A phenylalanine on a strand of the target, a DUF448 domain-containing protein from Actinomycetota, offered its ring to a 63-residue helical minibinder. The structures and binding effects described here were computational predictions, with no experimental measurements behind them.

Target sequence: MNPIRSCIGCRKRENPTMLLRVVCVEGKLFPDPRAIAPGRGAWVHQKCAGKAVEHGSFTRAYRCGAQCDGSELLHYINEMDAKDMKLK

Starting binder: PPPLSLPDILKVAMAADIIRRRRAQGGVSKEDIERLYQRKIRELMRRVGLSEADAKRRLNALL

In silico complex, binder last:
């Protein structure tokens, strides 16, 4: 089975292997690349994560009441995008 | 040591994922991976409050 997911940032439909699962725990957003956290997650392209946090897309999806804290997610994305990690 | 909260478990899993993805890349030496591993150990000690031994135990279990 290969369910299609929509990126919460850009809304394009994708194979979930193209997307990062994100979960909300106590109002904080965490990437969950191995799907270890229980419950439904939201899905996002790595490149869309920043805008999705800024626009409150996760806050609405998780019904947090207050804006979800995206700091852990953005830290992870920055590490994944860092070119210094690839070469030296 | 006390059991980790879900957020702290996720931090360990994130560190493991980064190391695994770097290992899968071409052009990465074993020395580079060792340096990344030690950096992640220090991050887990700082961010989660784990001892060095406990950070290694938990991270190694996911690698």
């Amino acid at each position: 089975m290969n369910p299609i997911r929509s990126c919460i940032g850009c809304r394009k439909r994708e194979n979930p292997t193209m997307l990062l699962r994100v979960v909300c725990v106590e109002g904080k957003l965490f990437p969950d690349p191995r799907a270890i956290a229980p419950g439904r997650g939201a899905w996002v392209h790595q490149k869309c994560a920043g805008k999705a946090v800024e626009h409150g897309s996760f806050t609405r999806a998780y019904r947090c009441g207050a804006q979800c804290d995206g700091s852990e997610l953005l830290h992870y994305i920055n590490e994944m995008d860092a070119k210094d990690m690839k070469l030296k | 040591p006390p059991p980790l909260s879900l957020p702290d478990i996720l931090k360990v899993a994130m560190a493991a994922d980064i190391i695994r993805r770097r290992r899968a890349q071409g052009g990465v030496s074993k020395e580079d991976i060792e340096r990344l591993y030690q950096r992640k150990i220090r991050e887990l000690m700082r961010r989660v409050g784990l001892s060095e031994a406990d950070a290694k135990r938990r991270l190694n279990a996911l690698l």

That residue, target F30, met P7, L10 and K11 on the binder's first helix, which continued past the target's D32–A37 loop to helical Y76 and M80. The second helix faced target E72 and E79, and the third touched target R34. Each candidate was made from the best design so far, called the template, and compared with it.

Once L6Y+R22M was introduced, the binder was predicted to hold the target more loosely. In the template's first helix, L6 lay against target V25 and A37, while R22 hydrogen-bonded to the backbone of target M85. Tyrosine needs more room, and a methionine side chain cannot donate that bond, but the candidate could not be placed reliably, so the cause remained uncertain.

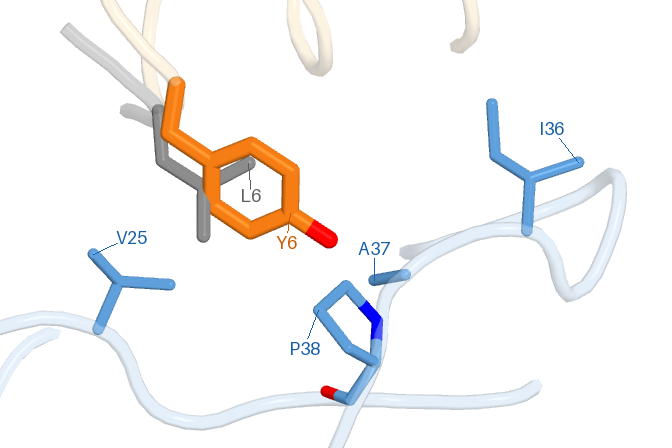
Binder L6Y is shown near target V25, I36, A37 and P38, with the old side chain gray, the new one orange and target residues blue. Throughout, dashed lines are the polar contacts of just the one model drawn; the text goes by what most predictions agree on, which may be fewer bonds.

For predicted binding, P7A+L10F+R47K was harmful. Binder A7 kept target F30 but lost V25. The new ring at position 10 left target I36 and reached V23, V25 and A37, while binder L6 lost A37. On the second helix, K47 preserved the salt bridge to target E72, suggesting that the trouble lay in the rearranged first-helix packing.

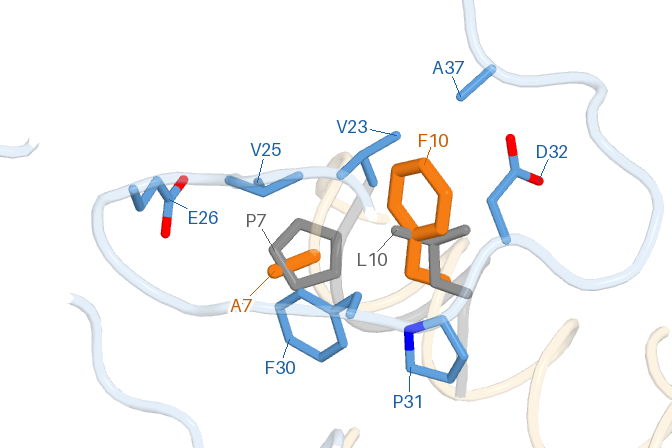
Binder L10F and P7A are shown with target V23, V25, F30, D32 and A37.

Under A13H+R20E, computed affinity went up, and this candidate became the template. Binder R20 had sat near target R34, positive beside positive, and glutamate turned that pairing into a salt bridge. Histidine gave the previously unengaged position 13 contacts with target R34 and I36, although binder K11 eased away from F30. Either first-helix replacement could have supplied the gain.

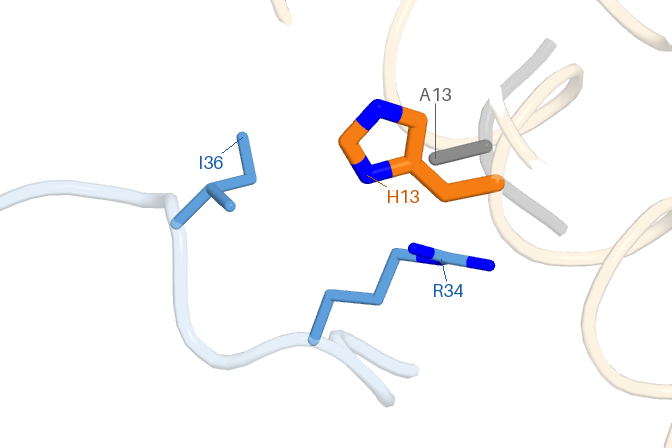
Binder A13H is shown beside target R34 and I36.

When L10M+K11A was introduced, the prediction was looser binding. Methionine kept the leucine's contacts with target F30, D32 and I36 and added V23 and A37. Alanine removed a lysine that had only grazed target F30 and E72, and binder H13 and L62 both stopped resting on target R34. Wider reach at one position did not ensure a better interface overall.

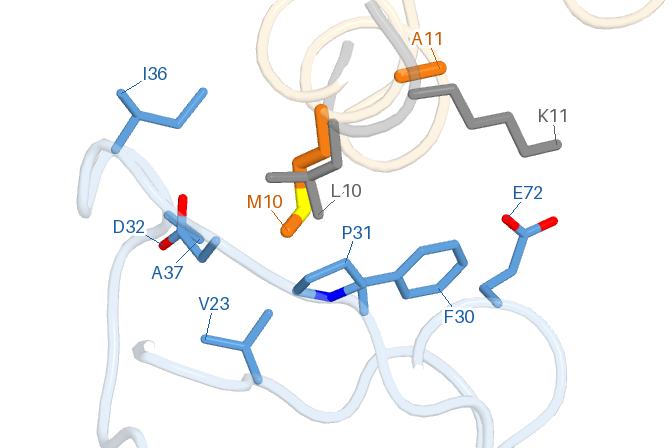
Binder L10M and K11A are shown among target V23, F30, D32, I36, A37 and E72.

M14A+R42K+R47K was computed to be affinity-enhancing, and all three replacements were carried forward. In the middle of the first helix, A14 gave up target P31 but still touched Y76. On the second helix, position 42 remained without a lasting contact, K47 kept the bridge to target E72, and E43 gained a hydrogen bond to target H75. Binder H13 and L62 again lost their packing against target R34, so that loss was compatible with improvement.

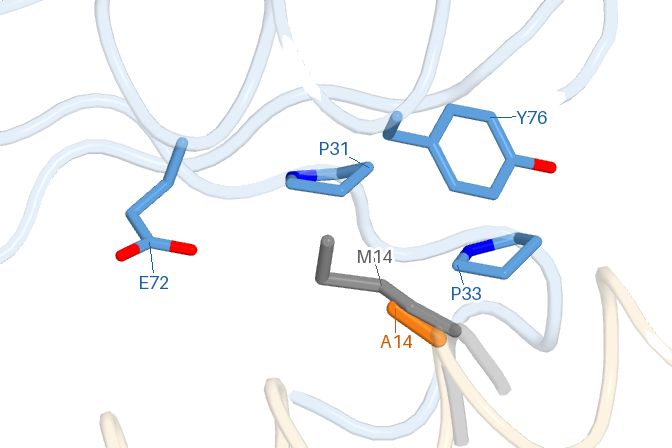
Binder M14A is shown with target P31, P33, E72 and Y76.

With A14M in place, the binder was predicted to bind far more loosely. The restored methionine touched target P31 as well as Y76, and the bond from binder E43 to target H75 disappeared. This reversal isolated position 14 and showed that alanine mattered in this template. A plausible reading is that a small side chain let the helices settle better against the target.

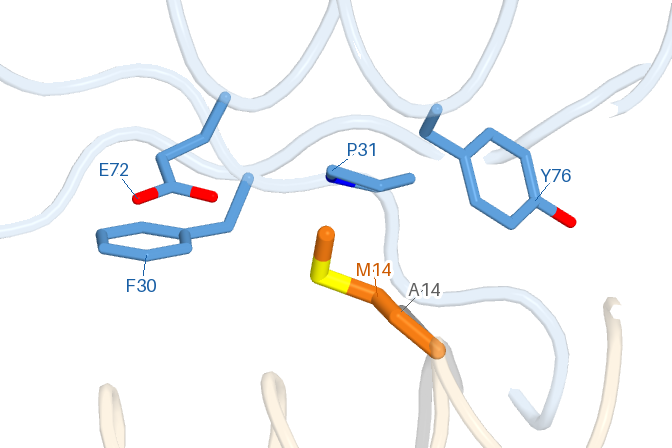
Binder A14M is shown near target F30, P31, E72 and Y76.

For modelled binding, K11I was beneficial, and it joined the template. Lysine had rested on target F30 in the preceding template, whereas isoleucine met both F30 and E72. Farther along the helix, binder I18 and R21 gained target M85, and R21 hydrogen-bonded to the backbone of target K86, although binder A14 left Y76. A branched, nonpolar side chain probably suited the aromatic surface better than a flexible, charged one.

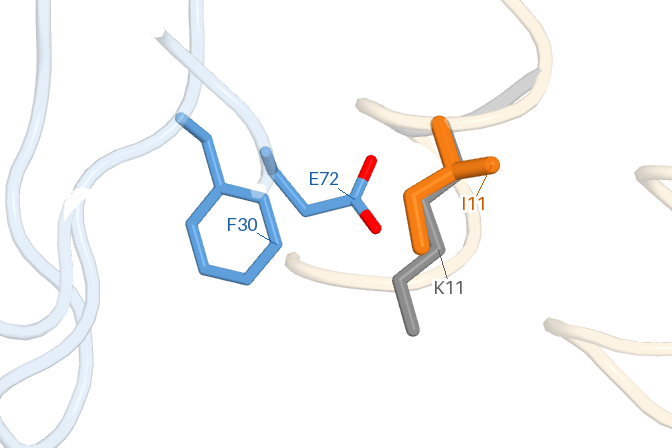
Binder K11I is shown beside target F30 and E72.

Under H13F+I18M, expected affinity went down. Binder F13 added target R34 to the existing I36 contact, while M18 retained target Y76, E79 and M80 but lost M85. Binder A14 regained target Y76, and binder R21 bonded to that tyrosine, leaving M85, K86 and L87. Release of this end of the target may explain the decline, though neither replacement was tested alone.

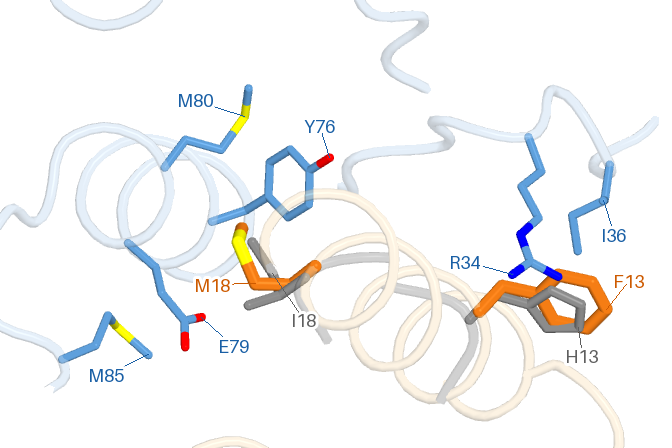
Binder I18M and H13F are shown with target R34, I36, Y76, E79, M80 and M85.

Introducing P7L+I9R+L10V led to far looser predicted binding. Binder P7 had lain against target V25 and F30, and L10 against F30, D32 and I36, while I9 only brushed I36. No dependable arrangement emerged for the candidate, so its new contacts were unknown. Reshaping the binder on both sides of that shared aromatic contact was a possible cause, but the added charge could not be excluded.

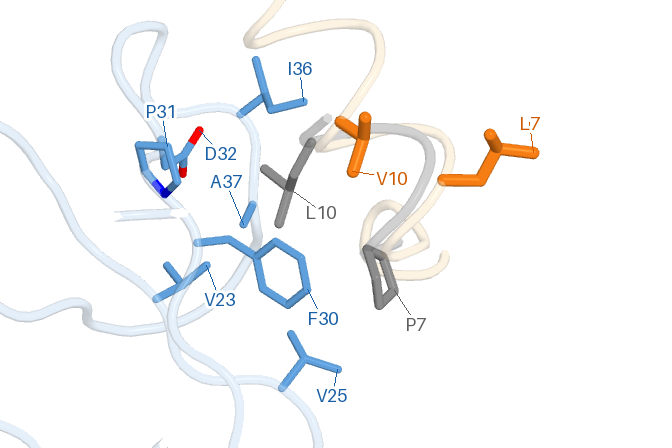
Binder L10V and P7L, overlaid on the template's pose, are shown near target V25, F30, D32 and I36.

The prediction marked H13M+V48L as affinity-reducing. Binder M13 touched target R34 as well as I36, and second-helix position 48 made no lasting contact with either side chain. Elsewhere, binder A14 regained target Y76, but packing was lost between binder L6 and target V25, binder I18 and target M80, and binder K47 and target E72. These scattered losses may have outweighed the gains.

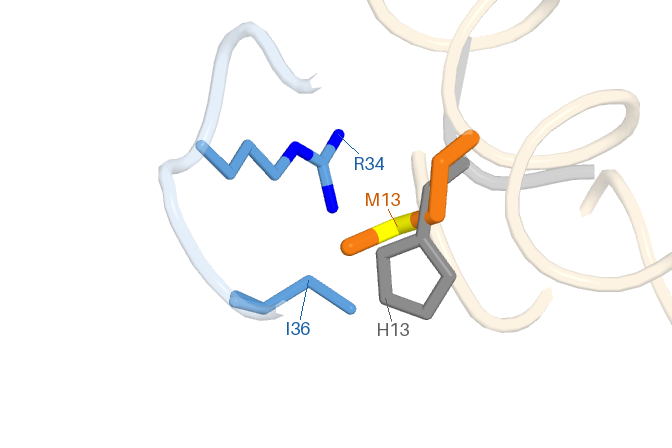
Binder H13M is shown next to target R34 and I36.

Once E43R+L62F was in place, the binder was expected to bind about as before, and the template stayed unchanged. Binder R43 removed a like-charge pairing with target E79, kept the hydrogen bond to H75 and formed a salt bridge with E72. However, binder R39 lost its bridge to E79, and K47 stopped packing against E72. On the third helix, F62 traded a backbone hydrogen bond with target R34 for contact with I36, while binder H13 gained target P33 and R34. The exchanges seemed to cancel.

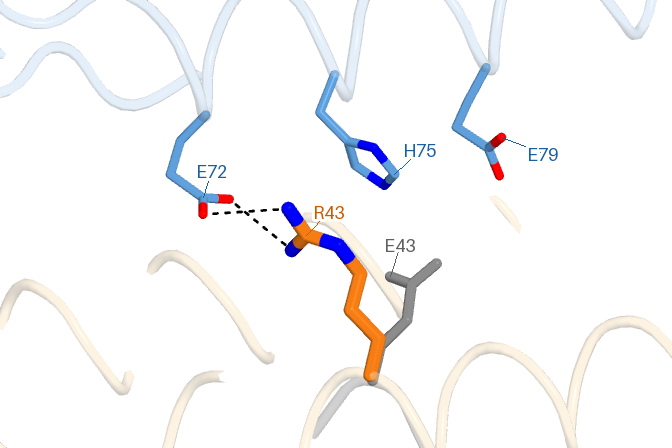
Binder E43R is shown with target E72, H75 and E79.

For computed binding, I11L was essentially inconsequential, so isoleucine stayed. Leucine met the same target residues, F30 and E72. Together with the earlier move away from lysine, this suggested that binder position 11 favored a nonpolar side chain of this size, with little regard for where it branched.

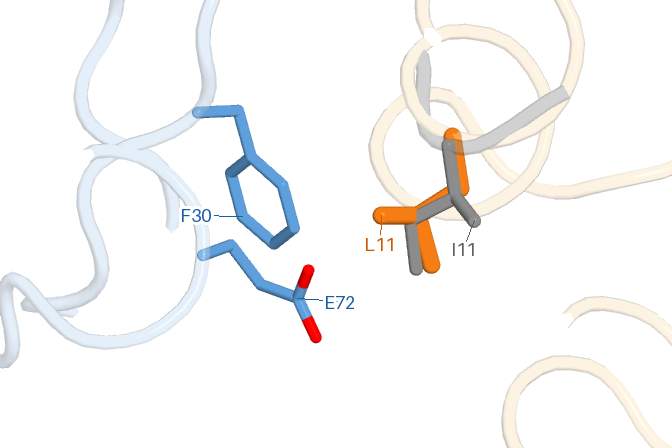
Binder I11L is shown beside target F30 and E72.

Under P7A+H13M, predicted affinity fell steeply. The binder shifted on the target, and neither new side chain held a contact, whereas P7 had met target V25 and F30, and H13 had met I36. Binder L10 also lost I36, and I18 and R21 lost target M85. Methionine at position 13 had reached the target in an earlier candidate, so its contacts appeared to depend on the accompanying replacement.

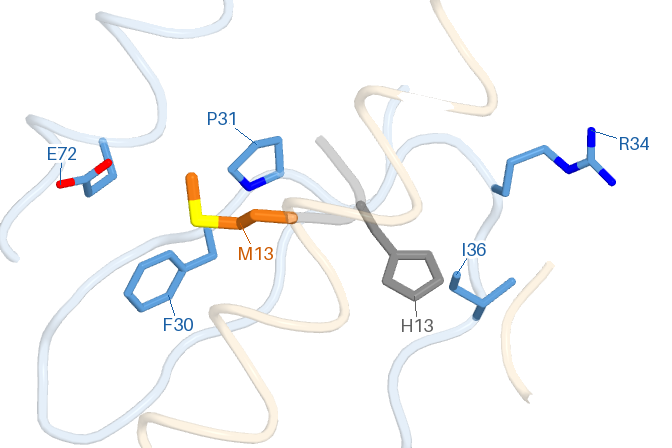
Binder H13M is shown with target F30, P31, R34, I36 and E72.

When P7E+D17E was introduced, the modelled result was much looser binding. Binder D17 had rested on target P33 and hydrogen-bonded to Y76, a geometry that the longer glutamate might not reproduce despite its identical charge. P7E put a charge where proline had met nonpolar target V25 and F30. Both explanations remained inferences, since the candidate had no trustworthy placement.

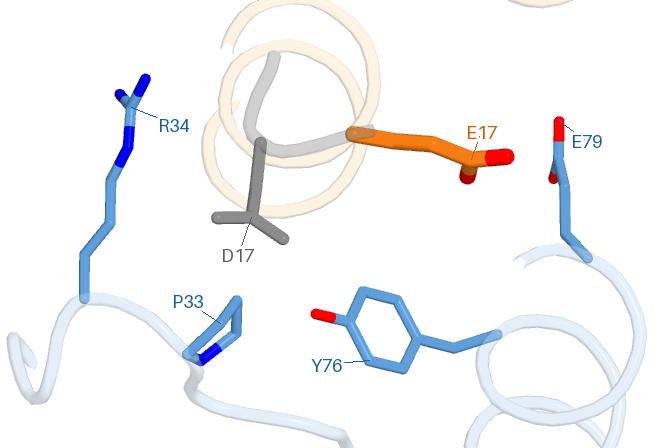
Binder D17E, overlaid on the template's pose, is shown near target P33, R34, Y76 and E79.

R21F was predicted to be strongly affinity-reducing. The binder's arginine had lain along target M80, M85 and L87 while donating a hydrogen bond to the backbone of K86. Phenylalanine offers a nonpolar surface but lacks that flexibility and donor group, which probably mattered here. The modelled complex was too uncertain to show where the ring went.

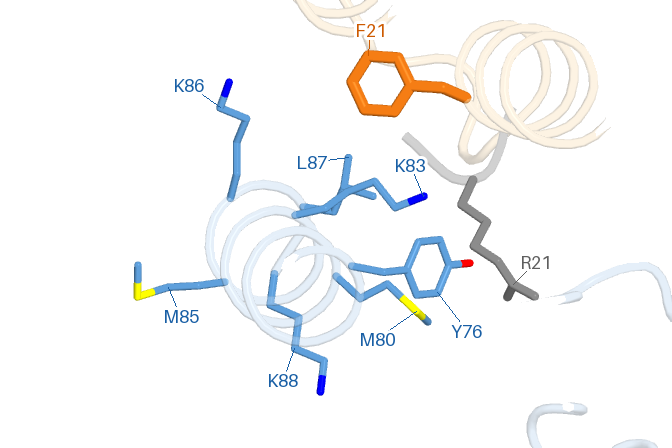
Binder R21F is shown among target Y76, M80, M85, K86 and L87.

Once it carried L10W, the binder was computed to bind far more loosely. Tryptophan kept target F30 but exchanged D32 and I36 for V23, V25 and A37. Binder L6 lost V25, and distant I18 and R21 lost target M85. The large ring probably disturbed the seating of the whole helix. Candidates with phenylalanine, methionine or valine here had also fallen behind, consistent with a preference for leucine's shape, although each carried other replacements.

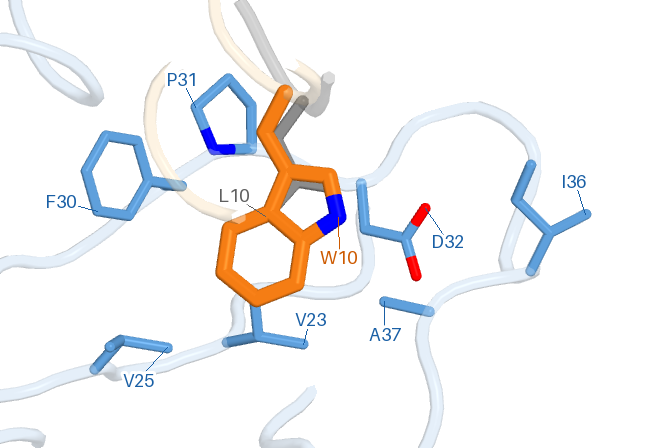
Binder L10W is shown with target V23, V25, F30, D32, I36 and A37.

The best design overall carried K11I+A13H+M14A+R20E+R42K+R47K. It was predicted to bind far better than the starting binder, and its interface was modelled with confidence.

Final binder: PPPLSLPDILIVHAAADIIERRRAQGGVSKEDIERLYQRKIKELMRKVGLSEADAKRRLNALL

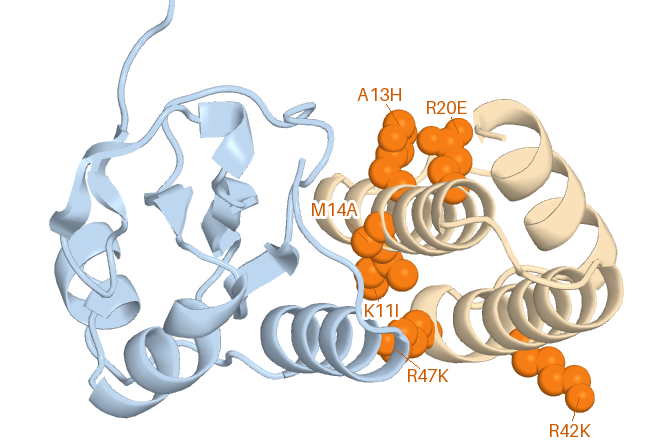
The whole final complex is shown with the target pale blue, the binder pale orange and side chains that differ from the start as orange spheres.

The predictions favored a binder whose first helix carried most of the interface. At one end, nonpolar L6, P7, L10 and either isoleucine or leucine at position 11 covered the target patch around V25, F30 and I36. In the middle, the preferred design had a small alanine at position 14 and D17 bonded to target Y76. It also set H13 against target I36 and acidic E20 opposite target R34, replacements that were introduced only as a pair. Farther along, binder I18 and R21 held target M80 and M85, with arginine also bonding to the K86 backbone. From the second helix, basic R39, K40 and K47 complemented target E79 and E72.

The clearest things to avoid, each tested alone, were tryptophan at binder position 10, methionine at 14 and phenylalanine at 21. Every candidate that replaced binder P7 or H13 also fared worse, though always alongside other changes. Overall, the predictions favored matched charges and side chains sized to keep both ends of the first helix seated on the target.